# Shaping a minibinder against an HK97 gp10 family phage protein

Let us begin with a methionine. It lies on a helical face of our target, an HK97 gp10 family phage protein from Bacillales, among isoleucines and aromatic rings. From there the site extends across threonine-rich strands to an acidic loop.

Here is the target: MKNVMTIAWEIAKEGAVKFGGKVKEYFAEALKMAWSIVKLTASTTTIQLAEGSRKHKTWVAEIVGLDAKYGFNRQFINGQEDENIRGLFFTLEEGKVYDVNCAQRGREYATIRKGKVVELSQNEVKALFA

And here is our starting design, a minibinder of 77 residues: SKEELKMKLKNLLPRIFDVVKKQYKNMYKEGASKTTIRVAIVIAEMLTRLSKANGFKRLEKNFSDVASKFEELLAKA

Predicted structure:
Amino acid sequence: MKNVMTIAWEIAKEGAVKFGGKVKEYFAEALKMAWSIVKLTASTTTIQLAEGSRKHKTWVAEIVGLDAKYGFNRQFINGQEDENIRGLFFTLEEGKVYDVNCAQRGREYATIRKGKVVELSQNEVKALFA
Amino acid sequence: SKEELKMKLKNLLPRIFDVVKKQYKNMYKEGASKTTIRVAIVIAEMLTRLSKANGFKRLEKNFSDVASKFEELLAKA
Repeated sequence: MKNVMTIAWEIAKEGAVKFGGKVKEYFAEALKMAWSIVKLTASTTTIQLAEGSRKHKTWVAEIVGLDAKYGFNRQFINGQEDENIRGLFFTLEEGKVYDVNCAQRGREYATIRKGKVVELSQNEVKALFA
Repeated sequence: SKEELKMKLKNLLPRIFDVVKKQYKNMYKEGASKTTIRVAIVIAEMLTRLSKANGFKRLEKNFSDVASKFEELLAKA
């Protein structure tokens, strides 16, 4: 597993090779940009759901707020398939709340806490966004 | 596992691309030092290679395109 310092040095070394100068002159900016990327990767958890069909779709949406007419304001996220492992995979962010529809298990709400999936009731979700 | 990592990357790289696009917009609007722009080019090229190595053709093109935009910005800086 690479840490942000290692990533920043790799970026800075490539900068010096490509554009000239010393590695150290790139390092501060490399570290700043590496941190924004590492924070994304460090705060996510991947889940595996059953593949869906046209009639029994599997999807995940992030809940981003309440909607007076439709209940929740949602943003659908892309699922990914793997050629070797059955299922549809979704990468979820720490602390965000998701509306999850699994073709074989049905509908649930979930969040990620300390890297683990935590199921929420509809009322719990409403309370979080009230 | 290696397959789990690949799936995590496939879901994360579009979000990383959004961050990189936002960085480009901010640098274009507010200006940036040559060093900052050069580092952005290196990062976009690394992400292009990572996308290519994993077979993510659309992401590979996206990161390559934004690397070209940063290079245009460098020429003007």

Every structure and outcome that follows is a prediction, with no measured affinity behind it.

At the outset, the binder's second helix lies across target Met33, Ile11, Phe19 and Tyr26. Its first helix reaches the strands and the loop, and its third meets target Lys18 and Phe19. Mutations are always in the binder, and each variant is built on, and compared with, the best design so far, which we call the template.

## N11F and R38V

We start with N11F and R38V, and predicted binding is essentially unchanged. Binder Asn11 hydrogen-bonds to target Thr91 and the Phe89 backbone; phenylalanine trades those bonds for packing against target Thr46, Gln80 and Phe89. Valine at 38 touches target Phe19 and Tyr26, as arginine does, and adds Gly15. Gains and losses may cancel, and we keep the template.

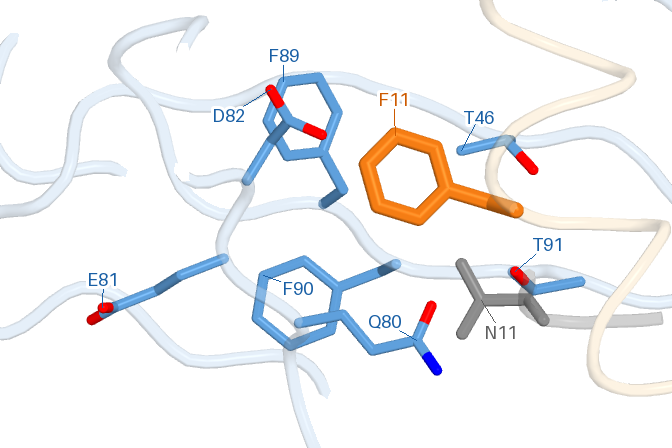
N11F, with the old side chain gray, the new one orange, and target residues including Thr46, Gln80, Phe89 and Thr91 blue. Each close-up shows one of several predicted models, with close polar atoms joined by dashes; the text goes by what most predictions agree on, which may be fewer bonds.

## L12P and R49M

With L12P and R49M, computed binding stays about level. Binder position 12 gives up its packing on target Thr41, Thr44 and Thr91, position 49 loses its salt bridge to target Glu14, and the binder shifts. Proline usually strains a helix, so this tolerance is hard to explain from the contacts. Neither mutation is kept.

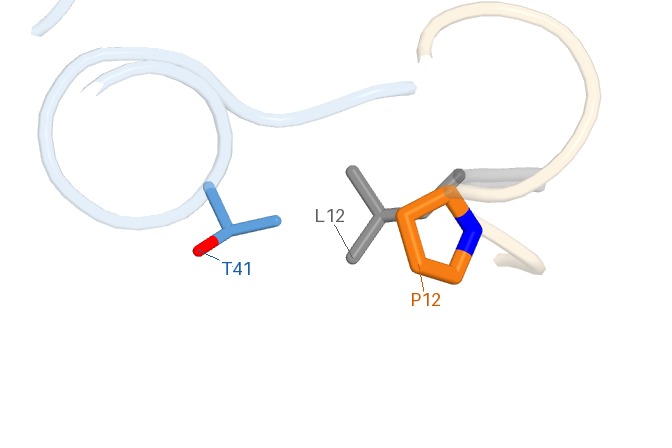
L12P near target Thr41, with the old binder overlaid on the new pose.

## K10R and Q23L

Next come K10R and Q23L, and predicted affinity rises. In the first helix, binder Lys10 rests on target Gln80, whereas arginine forms a salt bridge with target Asp82. Binder Gln23 only grazes target Met33 and Ser36, whereas leucine packs against hydrophobic Ile37. The pose also moves, bringing new hydrogen bonds to target Gln80 and Thr41. Either mutation could be responsible, and both enter the template.

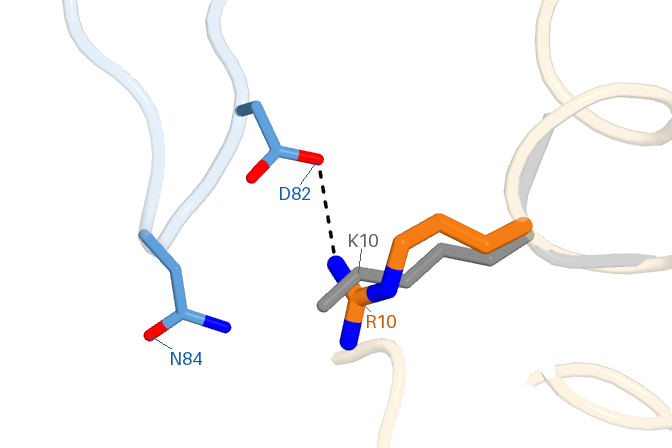
K10R beside target Asp82 and Asn84, with the old binder overlaid on the new pose.

## R38Y and R58W

The variant carrying R38Y and R58W comes out behind in the prediction. Tyrosine at 38 preserves the contact with target Phe19 and Tyr26. In the third helix, binder Arg58 has a salt bridge to target Glu81 and a backbone hydrogen bond to Glu83; tryptophan loses both and leans on target Gln80 and Glu81. Removing a positive charge beside an acidic loop is a plausible cause, though we cannot separate the mutations.

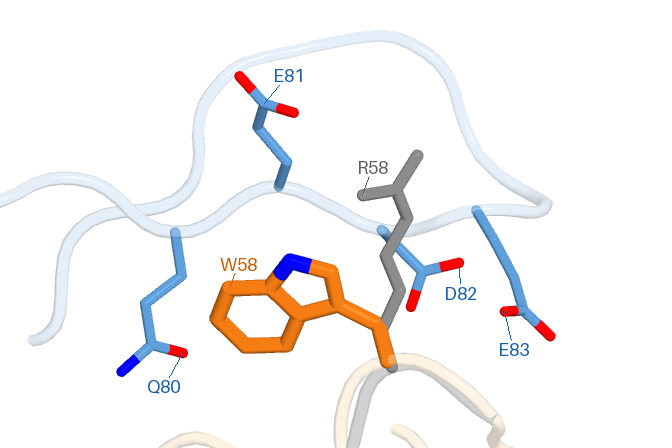
R58W against the target loop from Gln80 to Glu83.

## K21R and I43E

Predicted affinity falls sharply with K21R and I43E. Binder Lys21 hardly reaches target Asn78, and arginine finds no lasting partner. Binder Ile43, however, sits against target Ile11, Met33 and Ile37. Glutamate loses the Ile11 contact and leaves a charge among hydrophobic side chains, probably the larger cost.

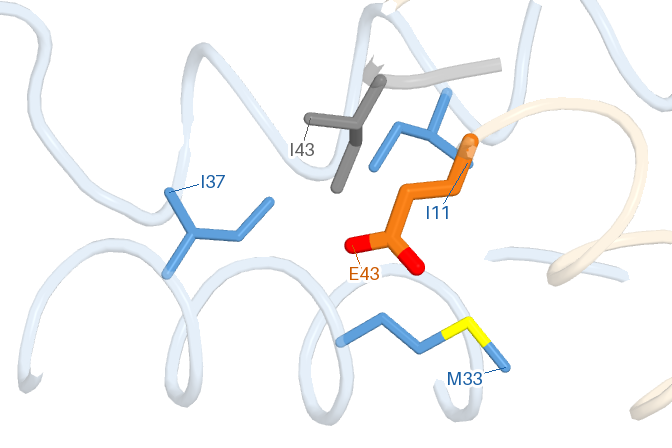
I43E among target Ile11, Met33 and Ile37.

## A40Y and E71Y

When we combine A40Y and E71Y, computed binding goes down a long way. Binder Ala40 fits against target Met33; tyrosine keeps that contact and hydrogen-bonds to target Glu29, but the pose shifts and the first helix loses bonds to target Gln80 and Thr41. At 71, a salt bridge to target Lys18 becomes a hydrogen bond. Perhaps the ring at 40 is too bulky, although it is not tested alone.

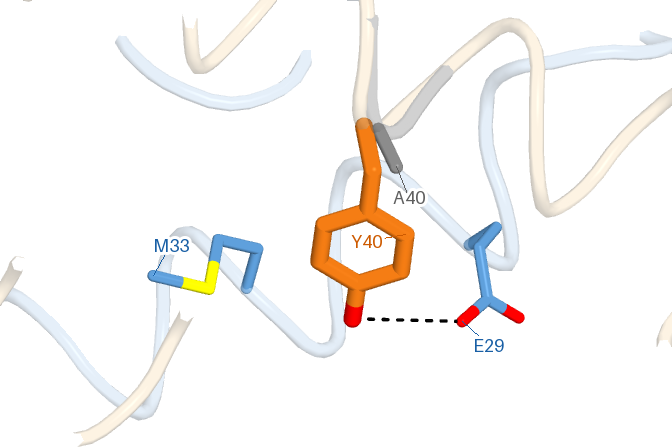
A40Y beside target Glu29 and Met33, with the old binder overlaid on the new pose.

## V42D

Now take V42D alone: predicted binding is greatly reduced. Binder Val42, in the second helix, nestles against target Ile11 and Glu14. With aspartate, the binder cannot be placed reliably, so we have no new contacts to read. We can infer that an acid is unwelcome between a hydrophobic side chain and another acid.

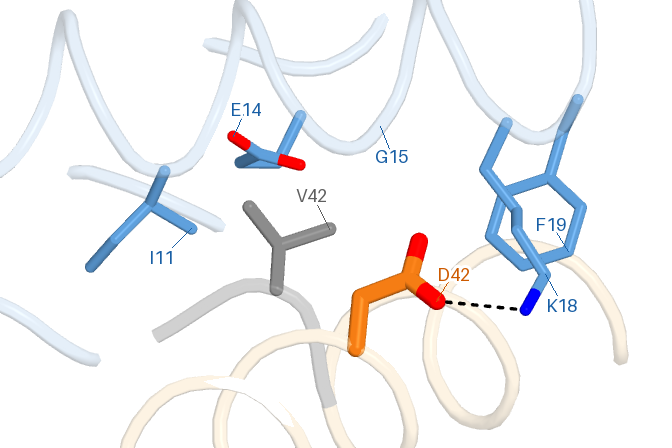
V42D with target Ile11, Glu14, Gly15, Lys18 and Phe19.

## R10K and R15Q

For R10K with R15Q, predicted affinity is lower. Lysine at 10 retains the salt bridge to target Asp82. Binder Arg15 hydrogen-bonds to the backbones of target Thr41 and Thr44, while the shorter, neutral glutamine bonds to target Thr46 instead. That points toward position 15, without clearing position 10.

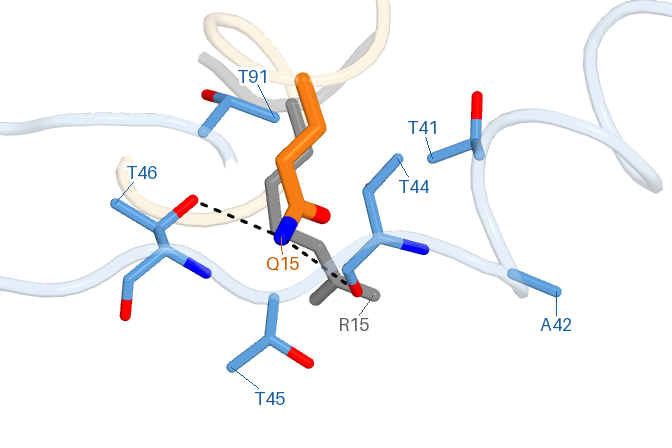
R15Q near target Thr41, Thr44, Thr46 and Thr91.

## R49K and R58K

R49K and R58K together leave predicted binding about where it was. Lysine at 49 drops the salt bridge to target Glu14, which again looks dispensable. Lysine at 58 keeps the bridge to target Glu81 and the backbone bond to Glu83, suggesting that either basic residue serves there. The template stands.

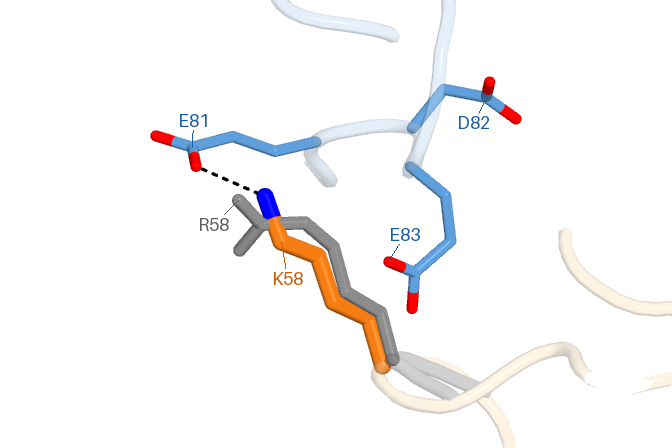
R58K beside target Glu81, Asp82 and Glu83.

## L12H

Computed binding goes down with L12H. In the current pose, binder Leu12 merely brushes target Thr41, and histidine does the same. Binder Arg58 loses its packing on target Asp82, but the contacts offer no clear explanation, especially as proline is tolerated here in the starting design.

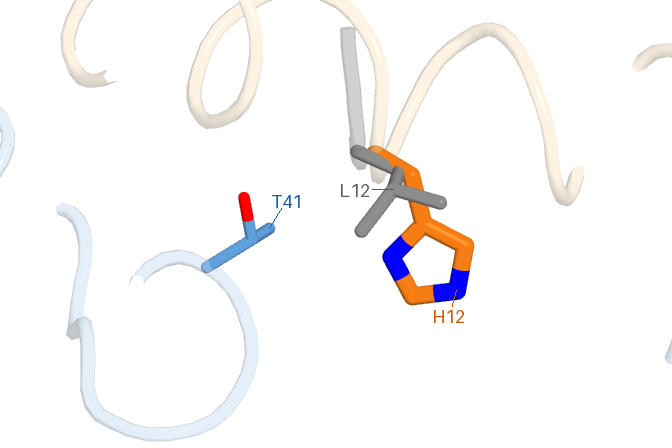
L12H next to target Thr41.

## P14R

With P14R, predicted binding is improved. Binder Pro14 offers only a backbone hydrogen bond to target Gln80. Arginine keeps it, lies along target Gln80 and Phe89, and forms a salt bridge with Asp82. Nearby, binder Arg10 gains a bridge to target Glu83, and binder Met7 meets target Ile85. Added packing and complementary charge probably help, as may removing proline from a helix. This variant becomes the template.

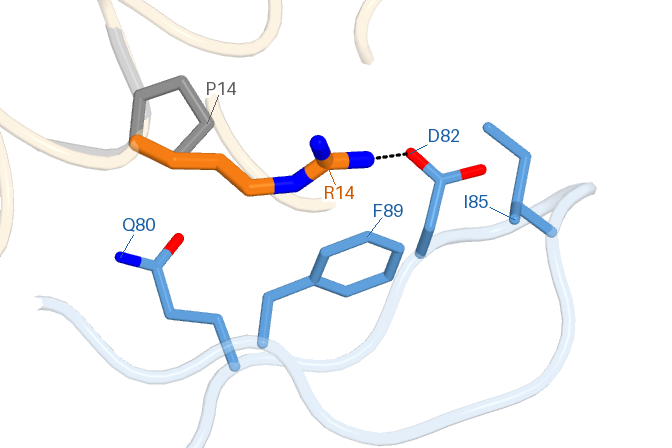
P14R with target Gln80, Asp82, Ile85 and Phe89.

## R14H and M27T

Predicted affinity holds roughly steady under R14H and M27T. Histidine at 14 replaces the salt bridge with hydrogen bonds to target Gln80 and Asp82, so a full positive charge may be unnecessary there. Threonine at 27 loses methionine's contact with target Met33, at no evident net cost. We carry neither forward.

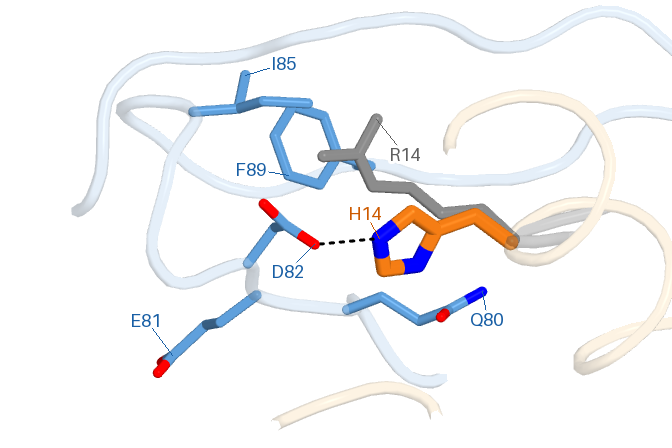
R14H near target Gln80, Asp82 and Phe89.

## R15L and M46N

The pair R15L and M46N comes out far behind in the prediction. Leucine at 15 still touches the target's threonines but cannot make arginine's hydrogen bonds. Binder Met46 spans target Glu10, Ile11 and Glu14; asparagine keeps Ile11 and hydrogen-bonds to Glu14, but no longer reaches Glu10. Lost polar bonds at one site and thinner hydrophobic cover at the other could both matter.

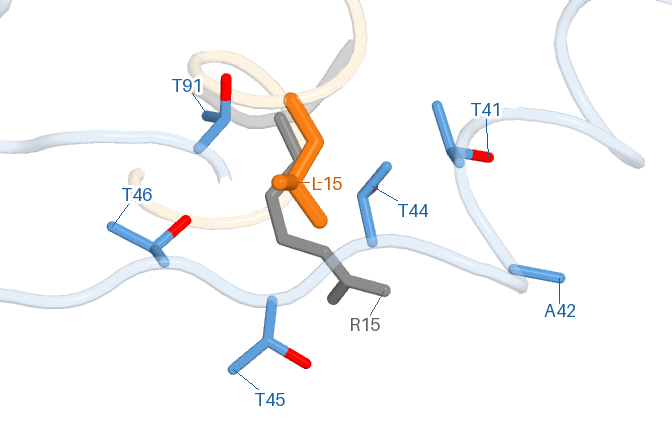
R15L among target Thr41, Thr44, Thr45 and Thr91.

## E71Q

On its own, E71Q leaves computed binding much the same. Binder Glu71, in the third helix, forms a salt bridge with target Lys18, which glutamine scarcely contacts. Surface ion pairs compete with water and often contribute little, which may be what we see here. The template is retained.

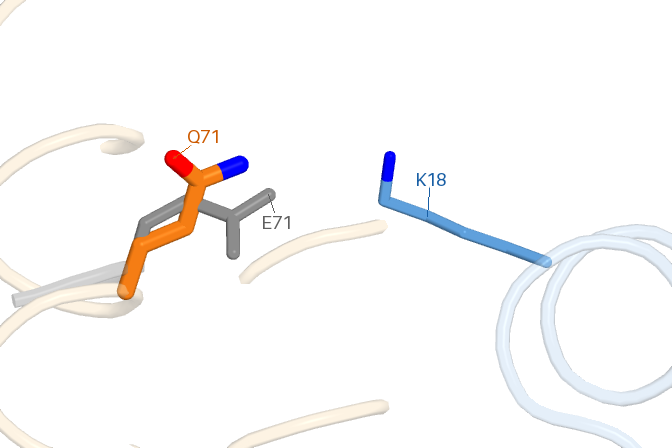
E71Q facing target Lys18.

## R15K

What about R15K? Predicted binding is effectively unchanged. Lysine loses some of arginine's hydrogen bonding, but still lies against target Thr41 and Thr44 and bonds to the Thr44 backbone. A long, positive donor seems sufficient, though the template keeps arginine.

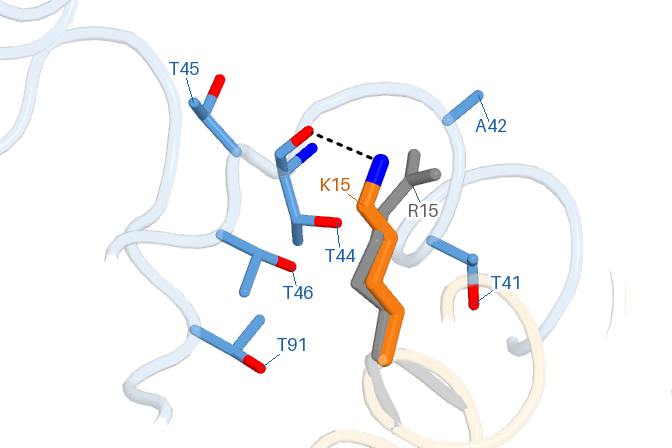
R15K near target Thr41, Thr44 and Thr91.

## E71K

The charge reversal E71K comes out about even in the prediction. The salt bridge to target Lys18 gives way to two positive charges close together. Since even this is tolerated, the pairing probably contributes little. Glutamate stays in the template.

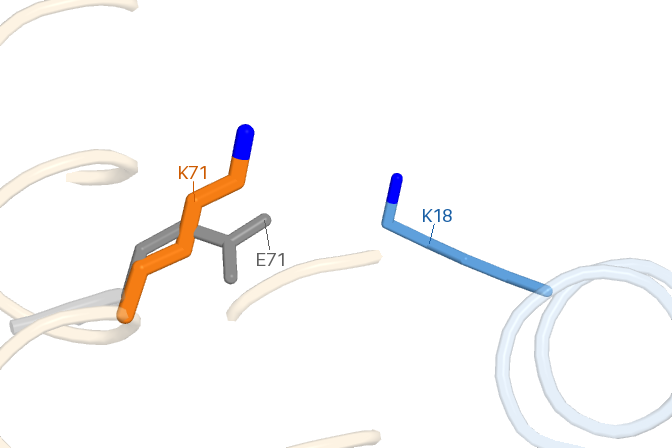
E71K facing target Lys18.

## L23W

Predicted affinity is much lower with L23W. Binder Leu23 rests on target Ile37, and tryptophan reaches Met33 as well. Along the same helix, however, binder Val19 loses target Ile37, binder Ile16 loses target Thr41, and binder Arg15 loses its bond to the target's Thr44 backbone. The large ring appears to gain its contact by unseating its neighbours.

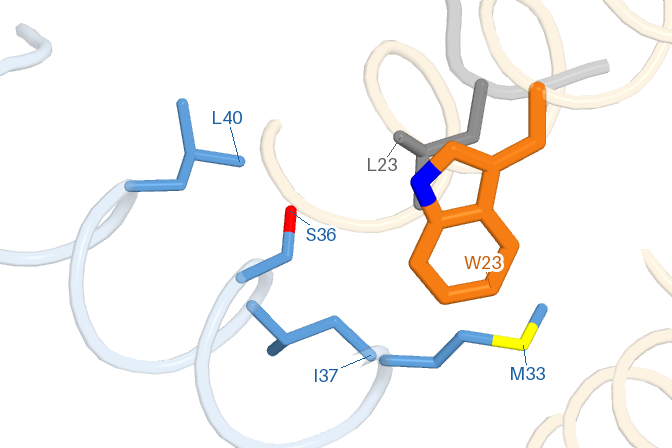
L23W beside target Met33, Ser36, Ile37 and Leu40.

## V39N and V42N

With V39N and V42N, computed binding goes down steeply. Binder Val39 sits among target Tyr26, Glu29, Ala30 and Met33; asparagine stays in that pocket and hydrogen-bonds to the Tyr26 backbone. At 42, asparagine keeps target Glu14 but loses Ile11. The new bond probably cannot repay the cost of burying polar amides, though we cannot divide the loss between them.

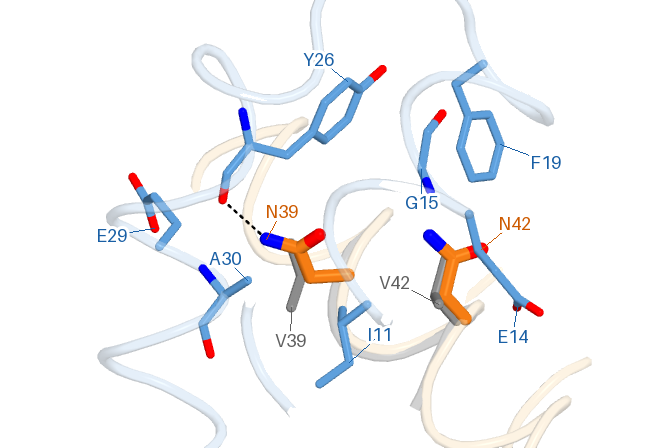
V39N and V42N with target residues including Ile11, Glu14, Tyr26 and Ala30.

## The resulting design and what the target wants

Our best design carries K10R, P14R and Q23L. Its predicted affinity is far higher than that of the start, and its interface is modelled with confidence.

Its sequence is: SKEELKMKLRNLLRRIFDVVKKLYKNMYKEGASKTTIRVAIVIAEMLTRLSKANGFKRLEKNFSDVASKFEELLAKA

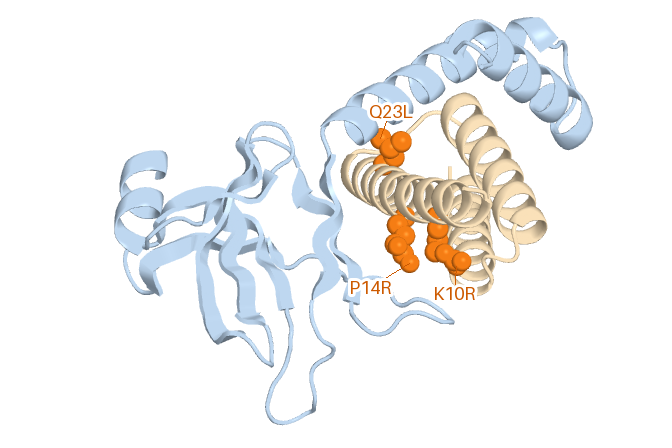
The whole final complex, with the target pale blue, the binder pale orange, and the side chains from K10R, P14R and Q23L as orange spheres.

So we return to target Met33 and its neighbours Ile11 and Ile37. Over this patch, the predictions favor small to medium hydrophobic side chains: binder Leu23, Val39, Ala40, Val42 and Ile43, with Met46 alongside. Variants that put acids, amides or large rings into this set all lose heavily in predicted affinity, although only V42D and L23W are tested singly.

Toward the target's acidic loop, Glu81 to Glu83, the predictions favor basic residues at binder positions 10 and 58, and arginine or a hydrogen-bonding histidine at 14. At binder position 15 they favor arginine or lysine, able to reach the backbone of target Thr44.

The salt bridges from binder positions 49 and 71 appear to matter little. What the predictions favor, then, is a snug hydrophobic centre, free of buried polar groups and oversized rings, with long hydrogen-bond donors facing the threonines and positive charge facing the loop.